Biochemist: The target is the bacterial bleomycin resistance protein: MKLIEVIPCLRIFDEQKAREFYIEFLEFTVDWEHKFEDDFPIYMQIAKGDCHLHLTEHHGDGCPGSSLIIDMKGLEAYQQTLLSKEYKYARPGFEKTEWGTLEMAISDPFGNRLTFSERLQ

The starting minibinder is: NMIEEIQKKMREIKKRLWKLEDQISDENENREEYKEPIFLYKRYIRLIEMLDEEQGHKSEKGEKKKAFIRFLISKLRAKVAALDQ

Modelled complex:
Amino acid sequence: MKLIEVIPCLRIFDEQKAREFYIEFLEFTVDWEHKFEDDFPIYMQIAKGDCHLHLTEHHGDGCPGSSLIIDMKGLEAYQQTLLSKEYKYARPGFEKTEWGTLEMAISDPFGNRLTFSERLQ
Amino acid sequence: NMIEEIQKKMREIKKRLWKLEDQISDENENREEYKEPIFLYKRYIRLIEMLDEEQGHKSEKGEKKKAFIRFLISKLRAKVAALDQ
């Protein structure tokens, strides 16, 4: 048996705000999206590099207020890119931790917290 | 006629599903509230299949919709199983 990948499912409450935060600000791309009908909740898969997330407006799907640590490389360059954007959600900084990582914590509009983390080695 | 009857049942299911989405609470999860959408989505798939039979063909749109509904049912079943523990 071999586990391959985790795809977190994040609870969102507004499609437009989610697109502004995840697509426009964080620069994730949309792999696919579905609705049962036009005015029903959206379900999306988004990606950046090899990182995949699901975003759901469906009740009972995903827990509100989730917290993720996302391992990455190139955190400083990414933070500079985000800082150069003038979006209303955040102007994130990063910090070195005592255990040897660079970390950048950002909250989405729905209470989900994303901590991007890069090992200094 | 038969097609209109099928379409009427489909509209009734959509209406009930919409109402259930409005009523379900993230804070007070009740497994019965997740079971009803499973039943309704399964019935909706069968209505799509009945419509295909009456029309004599399948559509790409209908096939994609059934696939997405099966995905939703899978997520709802996982939720019900988690609540049963």
């Amino acid at each position: 048996m071999k586990l391959i990948e985790v795809i977190p499912c994040l609870r969102i409450f507004d499609e437009q705000k989610a697109r502004e935060f995840y697509i426009e600000f964080l620069e994730f791309t949309v792999d696919w999206e579905h609705k049962f009908e036009d005015d029903f909740p959206i379900y999306m898969q988004i990606a950046k590099g090899d990182c995949h997330l699901h975003l759901t407006e469906h009740h009972g799907d995903g827990c509100p207020g989730s917290s993720l640590i996302i391992d990455m490389k190139g955190l400083e360059a990414y933070q500079q890119t985000l800082l150069s954007k003038e979006y209303k959600y955040a102007r994130p900084g990063f910090e070195k931790t005592e255990w040897g990582t660079l970390e950048m914590a950002i909250s989405d509009p729905f209470g989900n917290r994303l901590t991007f983390s890069e090992r200094l080695q | 006629n038969m097609i209109e009857e099928i379409q009427k049942k489909m509209r009734e299911i959509k209406k009930r599903l919409w109402k259930l989405e409005d009523q379900i609470s993230d804070e007070n999860e009740n497994r019965e509230e997740y079971k009803e959408p499973i039943f309704l989505y399964k019935r909706y798939i069968r209505l799509i299949e009945m419509l295909d039979e009456e029309q004599g063909h399948k559509s790409e749109k209908g096939e994609k919709k059934k696939a997405f509904i099966r995905f939703l049912i899978s997520k709802l079943r996982a939720k019900v199983a988690a609540l049963d523990q």

Structural biologist: Every structure and binding effect here is predicted by computation, not measured.

Biochemist: What happens with binder lysine 14 to tyrosine and lysine 65 to valine?

Structural biologist: The pair is predicted to be severely damaging, with no reliable pose. Both lysines, on helices 1 and 3, form salt bridges with target Glu37, which neutral replacements cannot do.

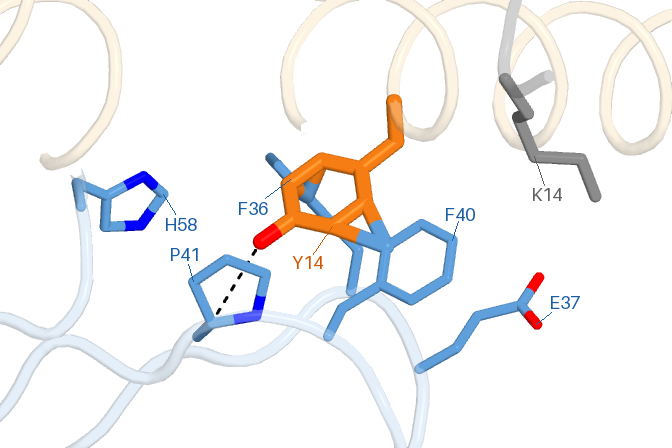
Lysine 14 to tyrosine near target Phe36 and Glu37, with the old side chain gray, the new orange and target residues blue. Dashes in these pictures mark polar contacts in a single prediction; the description keeps to bonds found in a majority of the models.

Biochemist: And glutamate 21 to lysine, tyrosine 34 to glutamate and tyrosine 44 to phenylalanine?

Structural biologist: This mutant is expected to be a much weaker binder, and its placement is uncertain. It reverses the charge against target Pro41 and alters helix 2 tyrosines touching target Gly60 and Phe36.

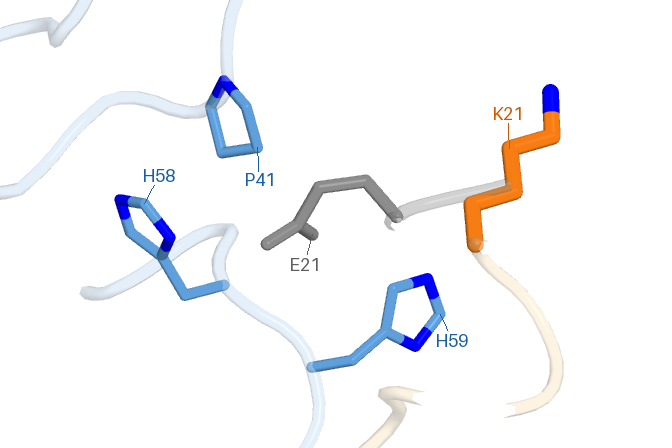
Glutamate 21 to lysine, overlaid on the earlier pose, near target Pro41 and His59.

Biochemist: Glutamate 21 to leucine with phenylalanine 71 to histidine?

Structural biologist: Those are predicted to be highly damaging. No dependable pose emerges, but a more polar ring may suit target Tyr43 less than binder Phe71 does.

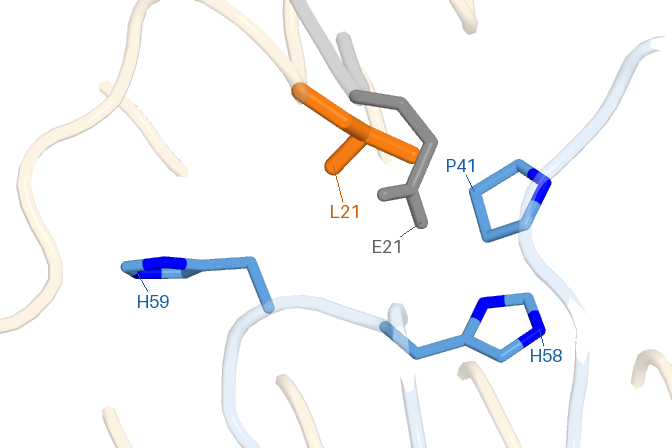
Glutamate 21 to leucine near target Pro41 and His59.

Biochemist: What about isoleucine 69 to threonine, lysine 75 to glutamine and lysine 79 to methionine?

Structural biologist: I expect a far weaker binder, with unresolved contacts. These helix 3 substitutions remove the charge pairing with target Asp61 and put a polar group beside target Phe36.

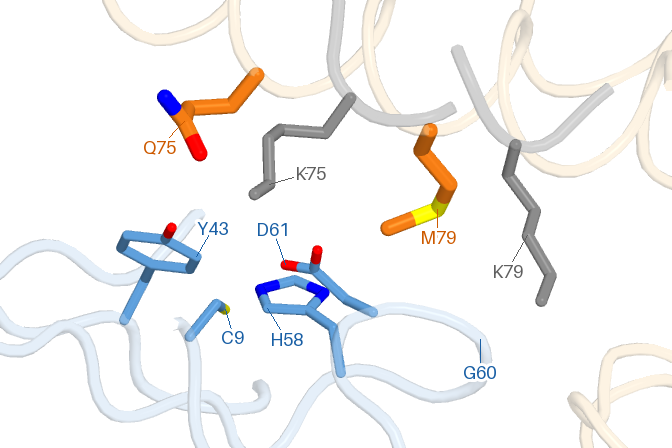
Lysine 75 to glutamine and lysine 79 to methionine, overlaid on the earlier pose, near target Gly60 and Asp61.

Biochemist: Tyrosine 34 to leucine, tyrosine 44 to valine and phenylalanine 71 to isoleucine?

Structural biologist: The set is predicted to be very damaging, leaving the pose unclear. Smaller aliphatic groups may not reach target Gly60, Phe36 and Tyr43 as the rings do.

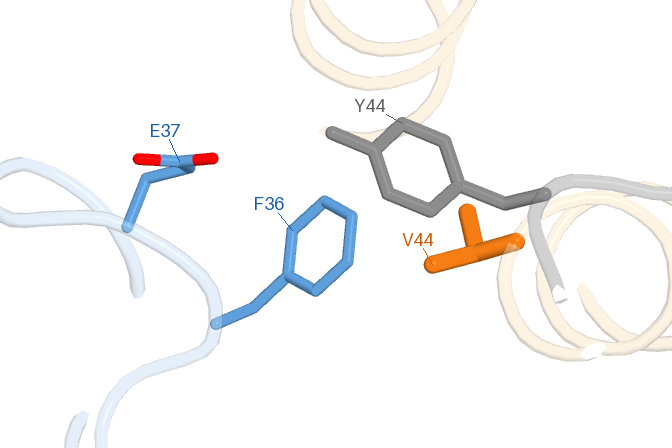
Tyrosine 44 to valine near target Phe36 and Glu37.

Biochemist: How about isoleucine 69 to tyrosine and leucine 72 to serine?

Structural biologist: Much weaker binding is expected, without a trustworthy placement. Tyrosine could crowd target Phe36, while serine offers little to target His58.

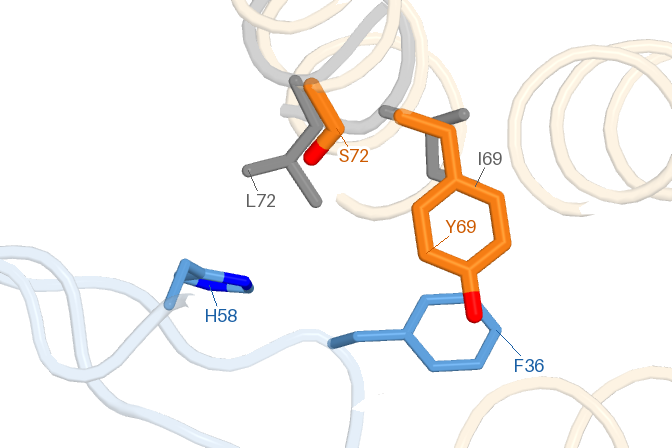
Isoleucine 69 to tyrosine and leucine 72 to serine, overlaid on the earlier pose, near target Phe36 and His58.

Biochemist: Suppose we change tyrosine 44, lysine 65 and phenylalanine 71 each to glutamate.

Structural biologist: That is predicted to be severely damaging. The pose is uncertain, but charges replace rings that contact target aromatics, and binder Glu65 could repel target Glu37.

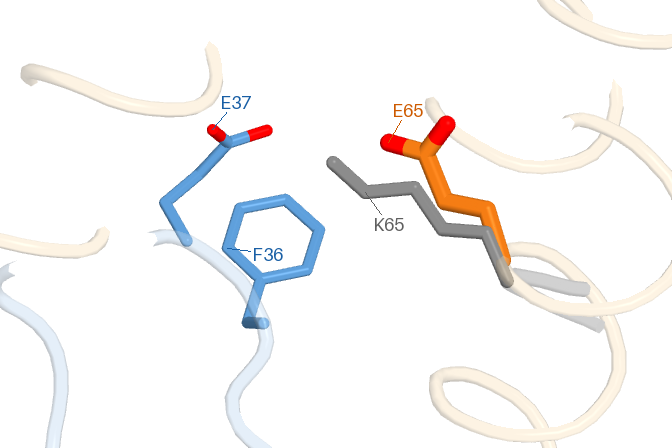
Lysine 65 to glutamate, overlaid on the earlier pose, near target Phe36 and Glu37.

Biochemist: Glutamate 29 to lysine, leucine 72 to isoleucine and lysine 75 to glutamine?

Structural biologist: This is expected to be a weaker binder, again without a reliable pose. Binder Glu29, in a loop, has no steady contact, so reshaping the side chain against target His58 or losing the bridge to target Asp61 seems likelier to matter.

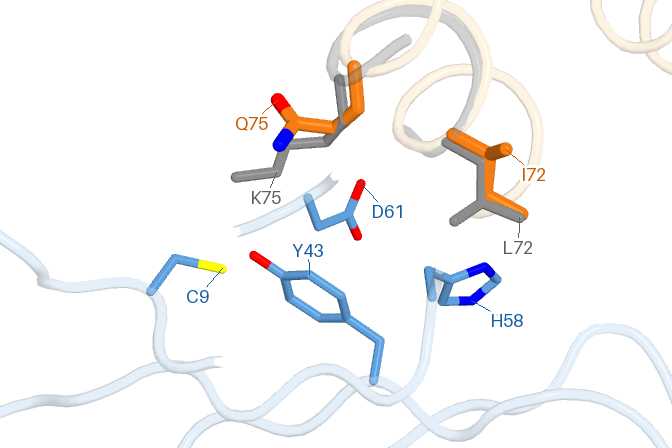
Lysine 75 to glutamine and leucine 72 to isoleucine near target His58 and Asp61.

Biochemist: Leucine 17 to methionine, lysine 75 to asparagine and lysine 79 to tyrosine?

Structural biologist: Together they are predicted to be highly damaging. New contacts are unknown, but the mutant sheds positive charge near target Asp61 and alters helix 1 packing against target Phe36 and Phe40.

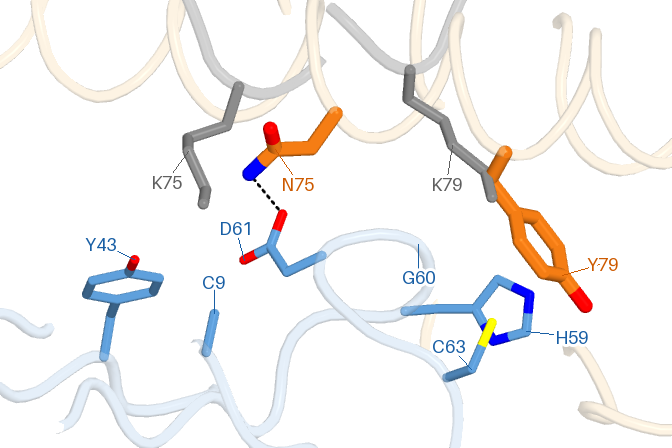
Lysine 75 to asparagine and lysine 79 to tyrosine near target Tyr43, Gly60 and Asp61.

Biochemist: And lysine 65 to leucine with isoleucine 69 to tryptophan?

Structural biologist: A far weaker binder is expected, with no settled pose. Leucine cannot reproduce lysine's side-chain bonding at target Phe36 and Glu37, and tryptophan may be too bulky there.

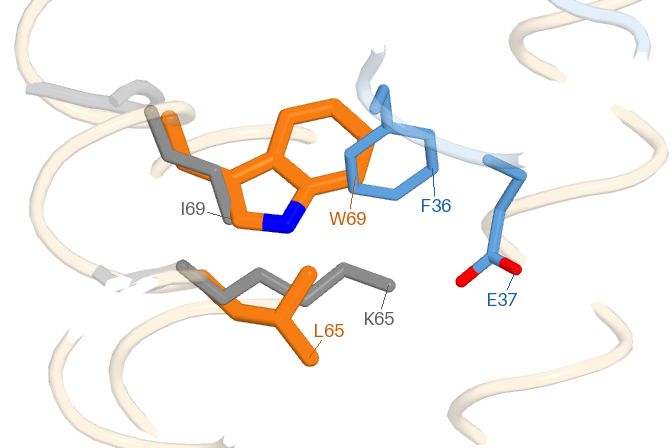
Lysine 65 to leucine and isoleucine 69 to tryptophan, overlaid on the earlier pose, near target Phe36 and Glu37.

Biochemist: Tyrosine 41 to phenylalanine, phenylalanine 68 to threonine and lysine 79 to tyrosine?

Structural biologist: These are predicted to be very damaging, and the placement is doubtful. Binder Phe68 spans target His34, Lys35, Phe36 and Tyr43, probably too much surface for threonine. The starting design remains the current lead.

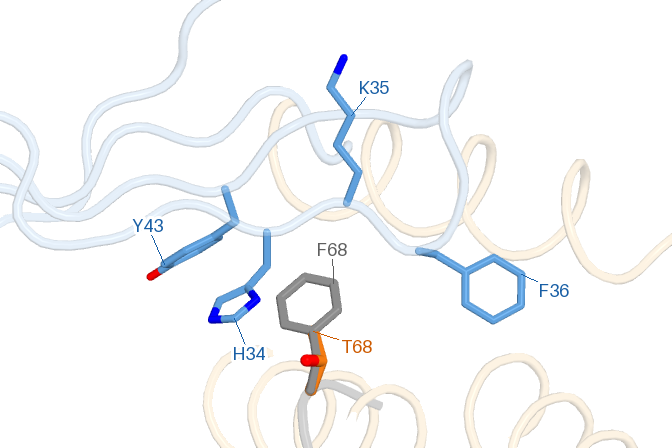
Phenylalanine 68 to threonine, overlaid on the earlier pose, near target His34, Phe36 and Tyr43.

Biochemist: What about tryptophan 18 to lysine and leucine 72 to histidine?

Structural biologist: The pair is predicted to be advantageous and becomes the current lead. Binder Lys18 keeps tryptophan's contact with target Phe40 and adds a hydrogen bond to the backbone of target Asp39, while binder His72 still meets target His58. The bridge to target Asp61 passes from binder Lys75 to Lys79. Neither substitution can be credited alone.

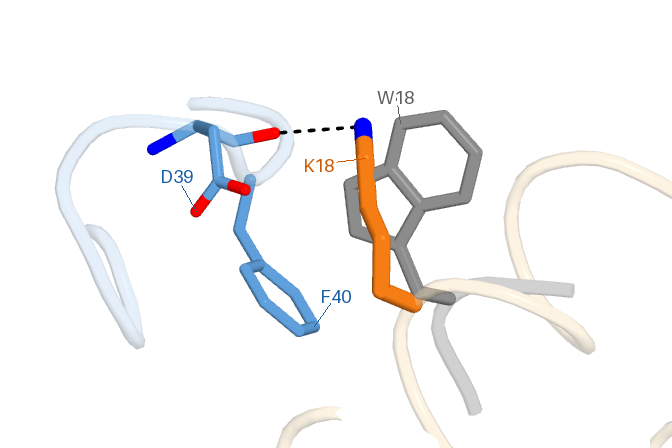
Tryptophan 18 to lysine near target Asp39 and Phe40.

Biochemist: From there, aspartate 26 to lysine, isoleucine 69 to glutamate and lysine 79 to arginine?

Structural biologist: Expect a weaker binder. The binder's loop loses its salt bridge to target Arg11, and binder Arg79 touches target Gly60 without bridging to Asp61. A new hydrogen bond from binder Glu69 to target His34 apparently does not compensate.

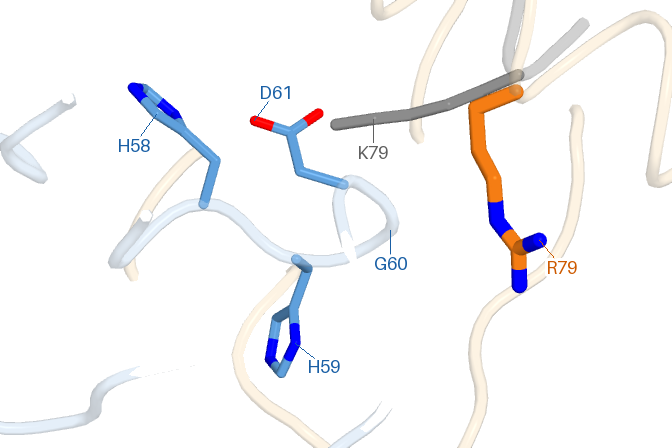
Lysine 79 to arginine near target His59, Gly60 and Asp61.

Biochemist: Isoleucine 24 to glutamine, proline 37 to glutamate and phenylalanine 68 to tyrosine?

Structural biologist: This mutant is predicted to be advantageous and takes over as the current lead. The contacts hardly explain it: binder Gln24 stays against target His59 but loses a backbone hydrogen bond, and binder Tyr68 retains only target His34, though binder Lys75 gains a hydrogen bond to target Tyr43. Position 37 makes no steady contact, but removing proline might stabilize helix 2.

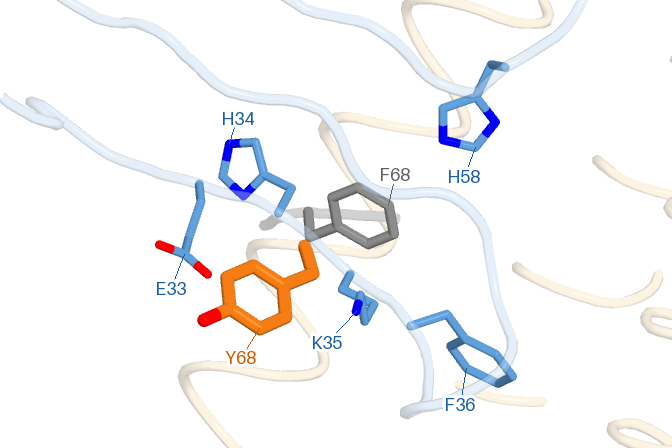
Phenylalanine 68 to tyrosine near target His34, Phe36 and His58.

Biochemist: Glutamate 21 to isoleucine, isoleucine 69 to methionine and lysine 79 to histidine?

Structural biologist: They are predicted to be damaging. Binder positions 21 and 69 keep their packing partners, but binder His79 trades the salt bridge with target Asp61 for a hydrogen bond, which may be the cost.

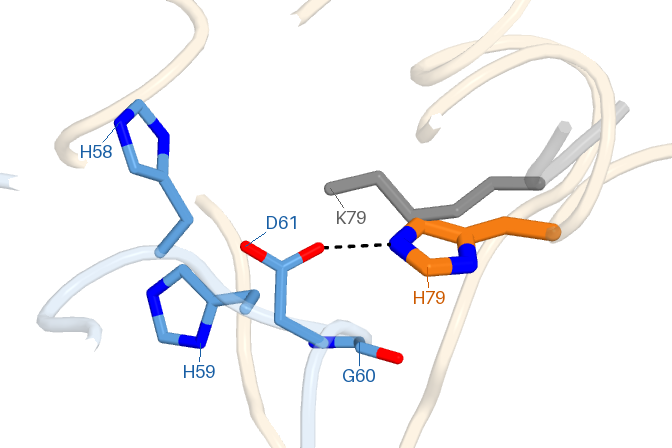
Lysine 79 to histidine near target Gly60 and Asp61.

Biochemist: Leucine 17 to alanine, glutamate 21 to glutamine and lysine 65 to isoleucine?

Structural biologist: That is expected to be a much weaker binder. Binder Gln21 packs as before, but Ala17 no longer reaches target Phe36. Binder Ile65 loses the hydrogen bond to that residue's backbone and the bridge to target Glu37, so the grip on this loop probably loosens.

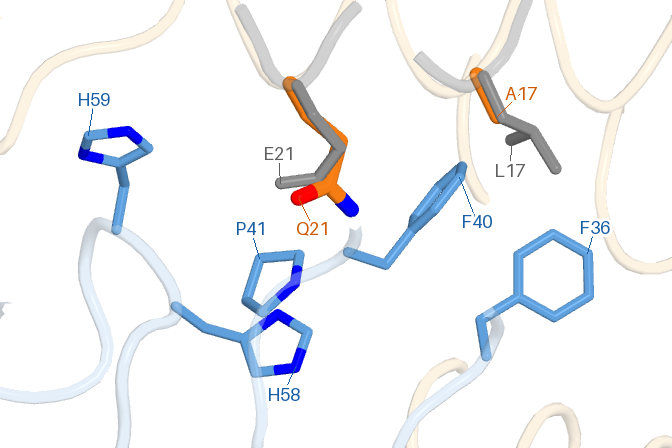
Glutamate 21 to glutamine and leucine 17 to alanine near target Phe36, Phe40 and Pro41.

Biochemist: Glutamate 21 to threonine, lysine 75 to arginine and lysine 79 to leucine?

Structural biologist: The combination is predicted to be damaging. Binder Arg75 takes over Lys79's bonds to target His59 and Asp61 but leaves target Tyr43, and binder Thr21 loses target Phe40. Keeping the bridge alone seems insufficient.

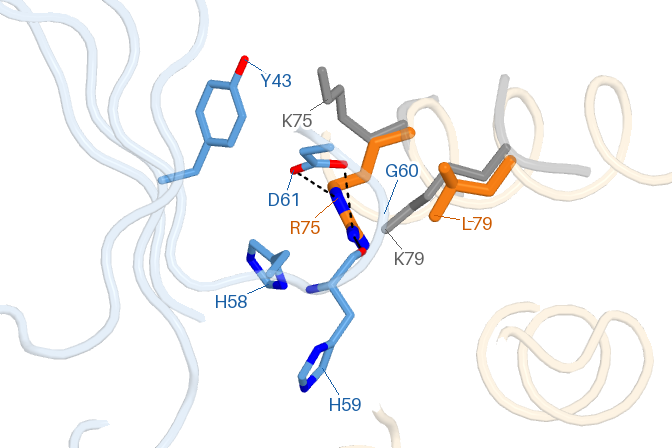
Lysine 75 to arginine and lysine 79 to leucine near target Tyr43, His59 and Asp61.

Biochemist: And lysine 14 to arginine, lysine 64 to glutamate and histidine 72 to leucine?

Structural biologist: This is expected to be a stronger binder, and all three are kept. Binder Arg14 shifts from target Phe36 to Phe40 and bridges to Asp39, plausibly suiting that acidic, aromatic loop. Binder Glu64 makes no steady contact, the restored Leu72 still meets target His58, and binder Tyr68 gains a hydrogen bond to that histidine. Their contributions cannot be separated.

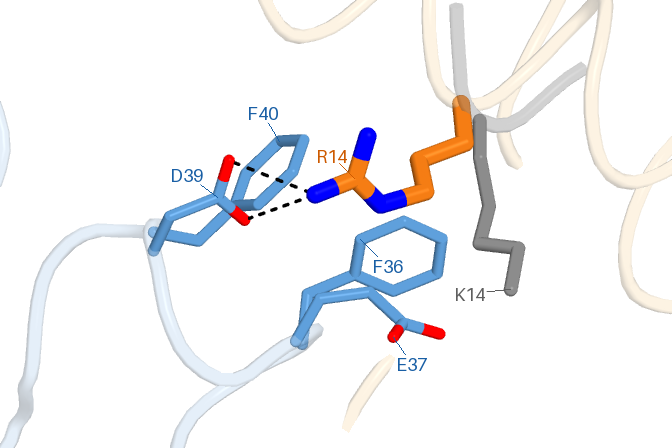
Lysine 14 to arginine near target Glu37, Asp39 and Phe40.

Biochemist: Which design is best overall?

Structural biologist: That last mutant, predicted to bind far better than the start, with a confident interface. It carries Arg14, Lys18, Gln24, Glu37, Glu64 and Tyr68: NMIEEIQKKMREIRKRLKKLEDQQSDENENREEYKEEIFLYKRYIRLIEMLDEEQGHKSEKGEEKKAYIRFLISKLRAKVAALDQ

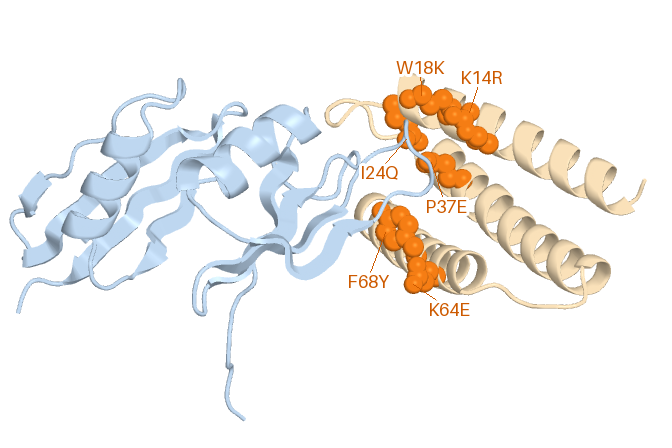
The final complex, with the target pale blue, the binder pale orange and side chains differing from the start as orange spheres.

Biochemist: So what does this target want from a binder?

Structural biologist: The predictions favor hydrophobic and aromatic packing edged by complementary charges. Binder Leu17, Tyr41, Tyr44 and Ile69 surround target Phe36, while Tyr68, Phe71 and Leu72 cover target His34, Tyr43 and His58. Binder Glu21 and Gln24 lie against target Pro41 and His59.

Long, basic side chains suit the acidic loops: binder Arg14 and Lys18 at target Asp39, Lys65 at target Glu37, and Lys79 at target Asp61. Binder Asp26 pairs with target Arg11.

Since substitutions always come in groups, single-position lessons are inferences. Still, the predictions argue against replacing binder Glu21, Lys65, Lys75 or Lys79, shrinking the aromatic contacts, or putting bulky or polar groups at position 69.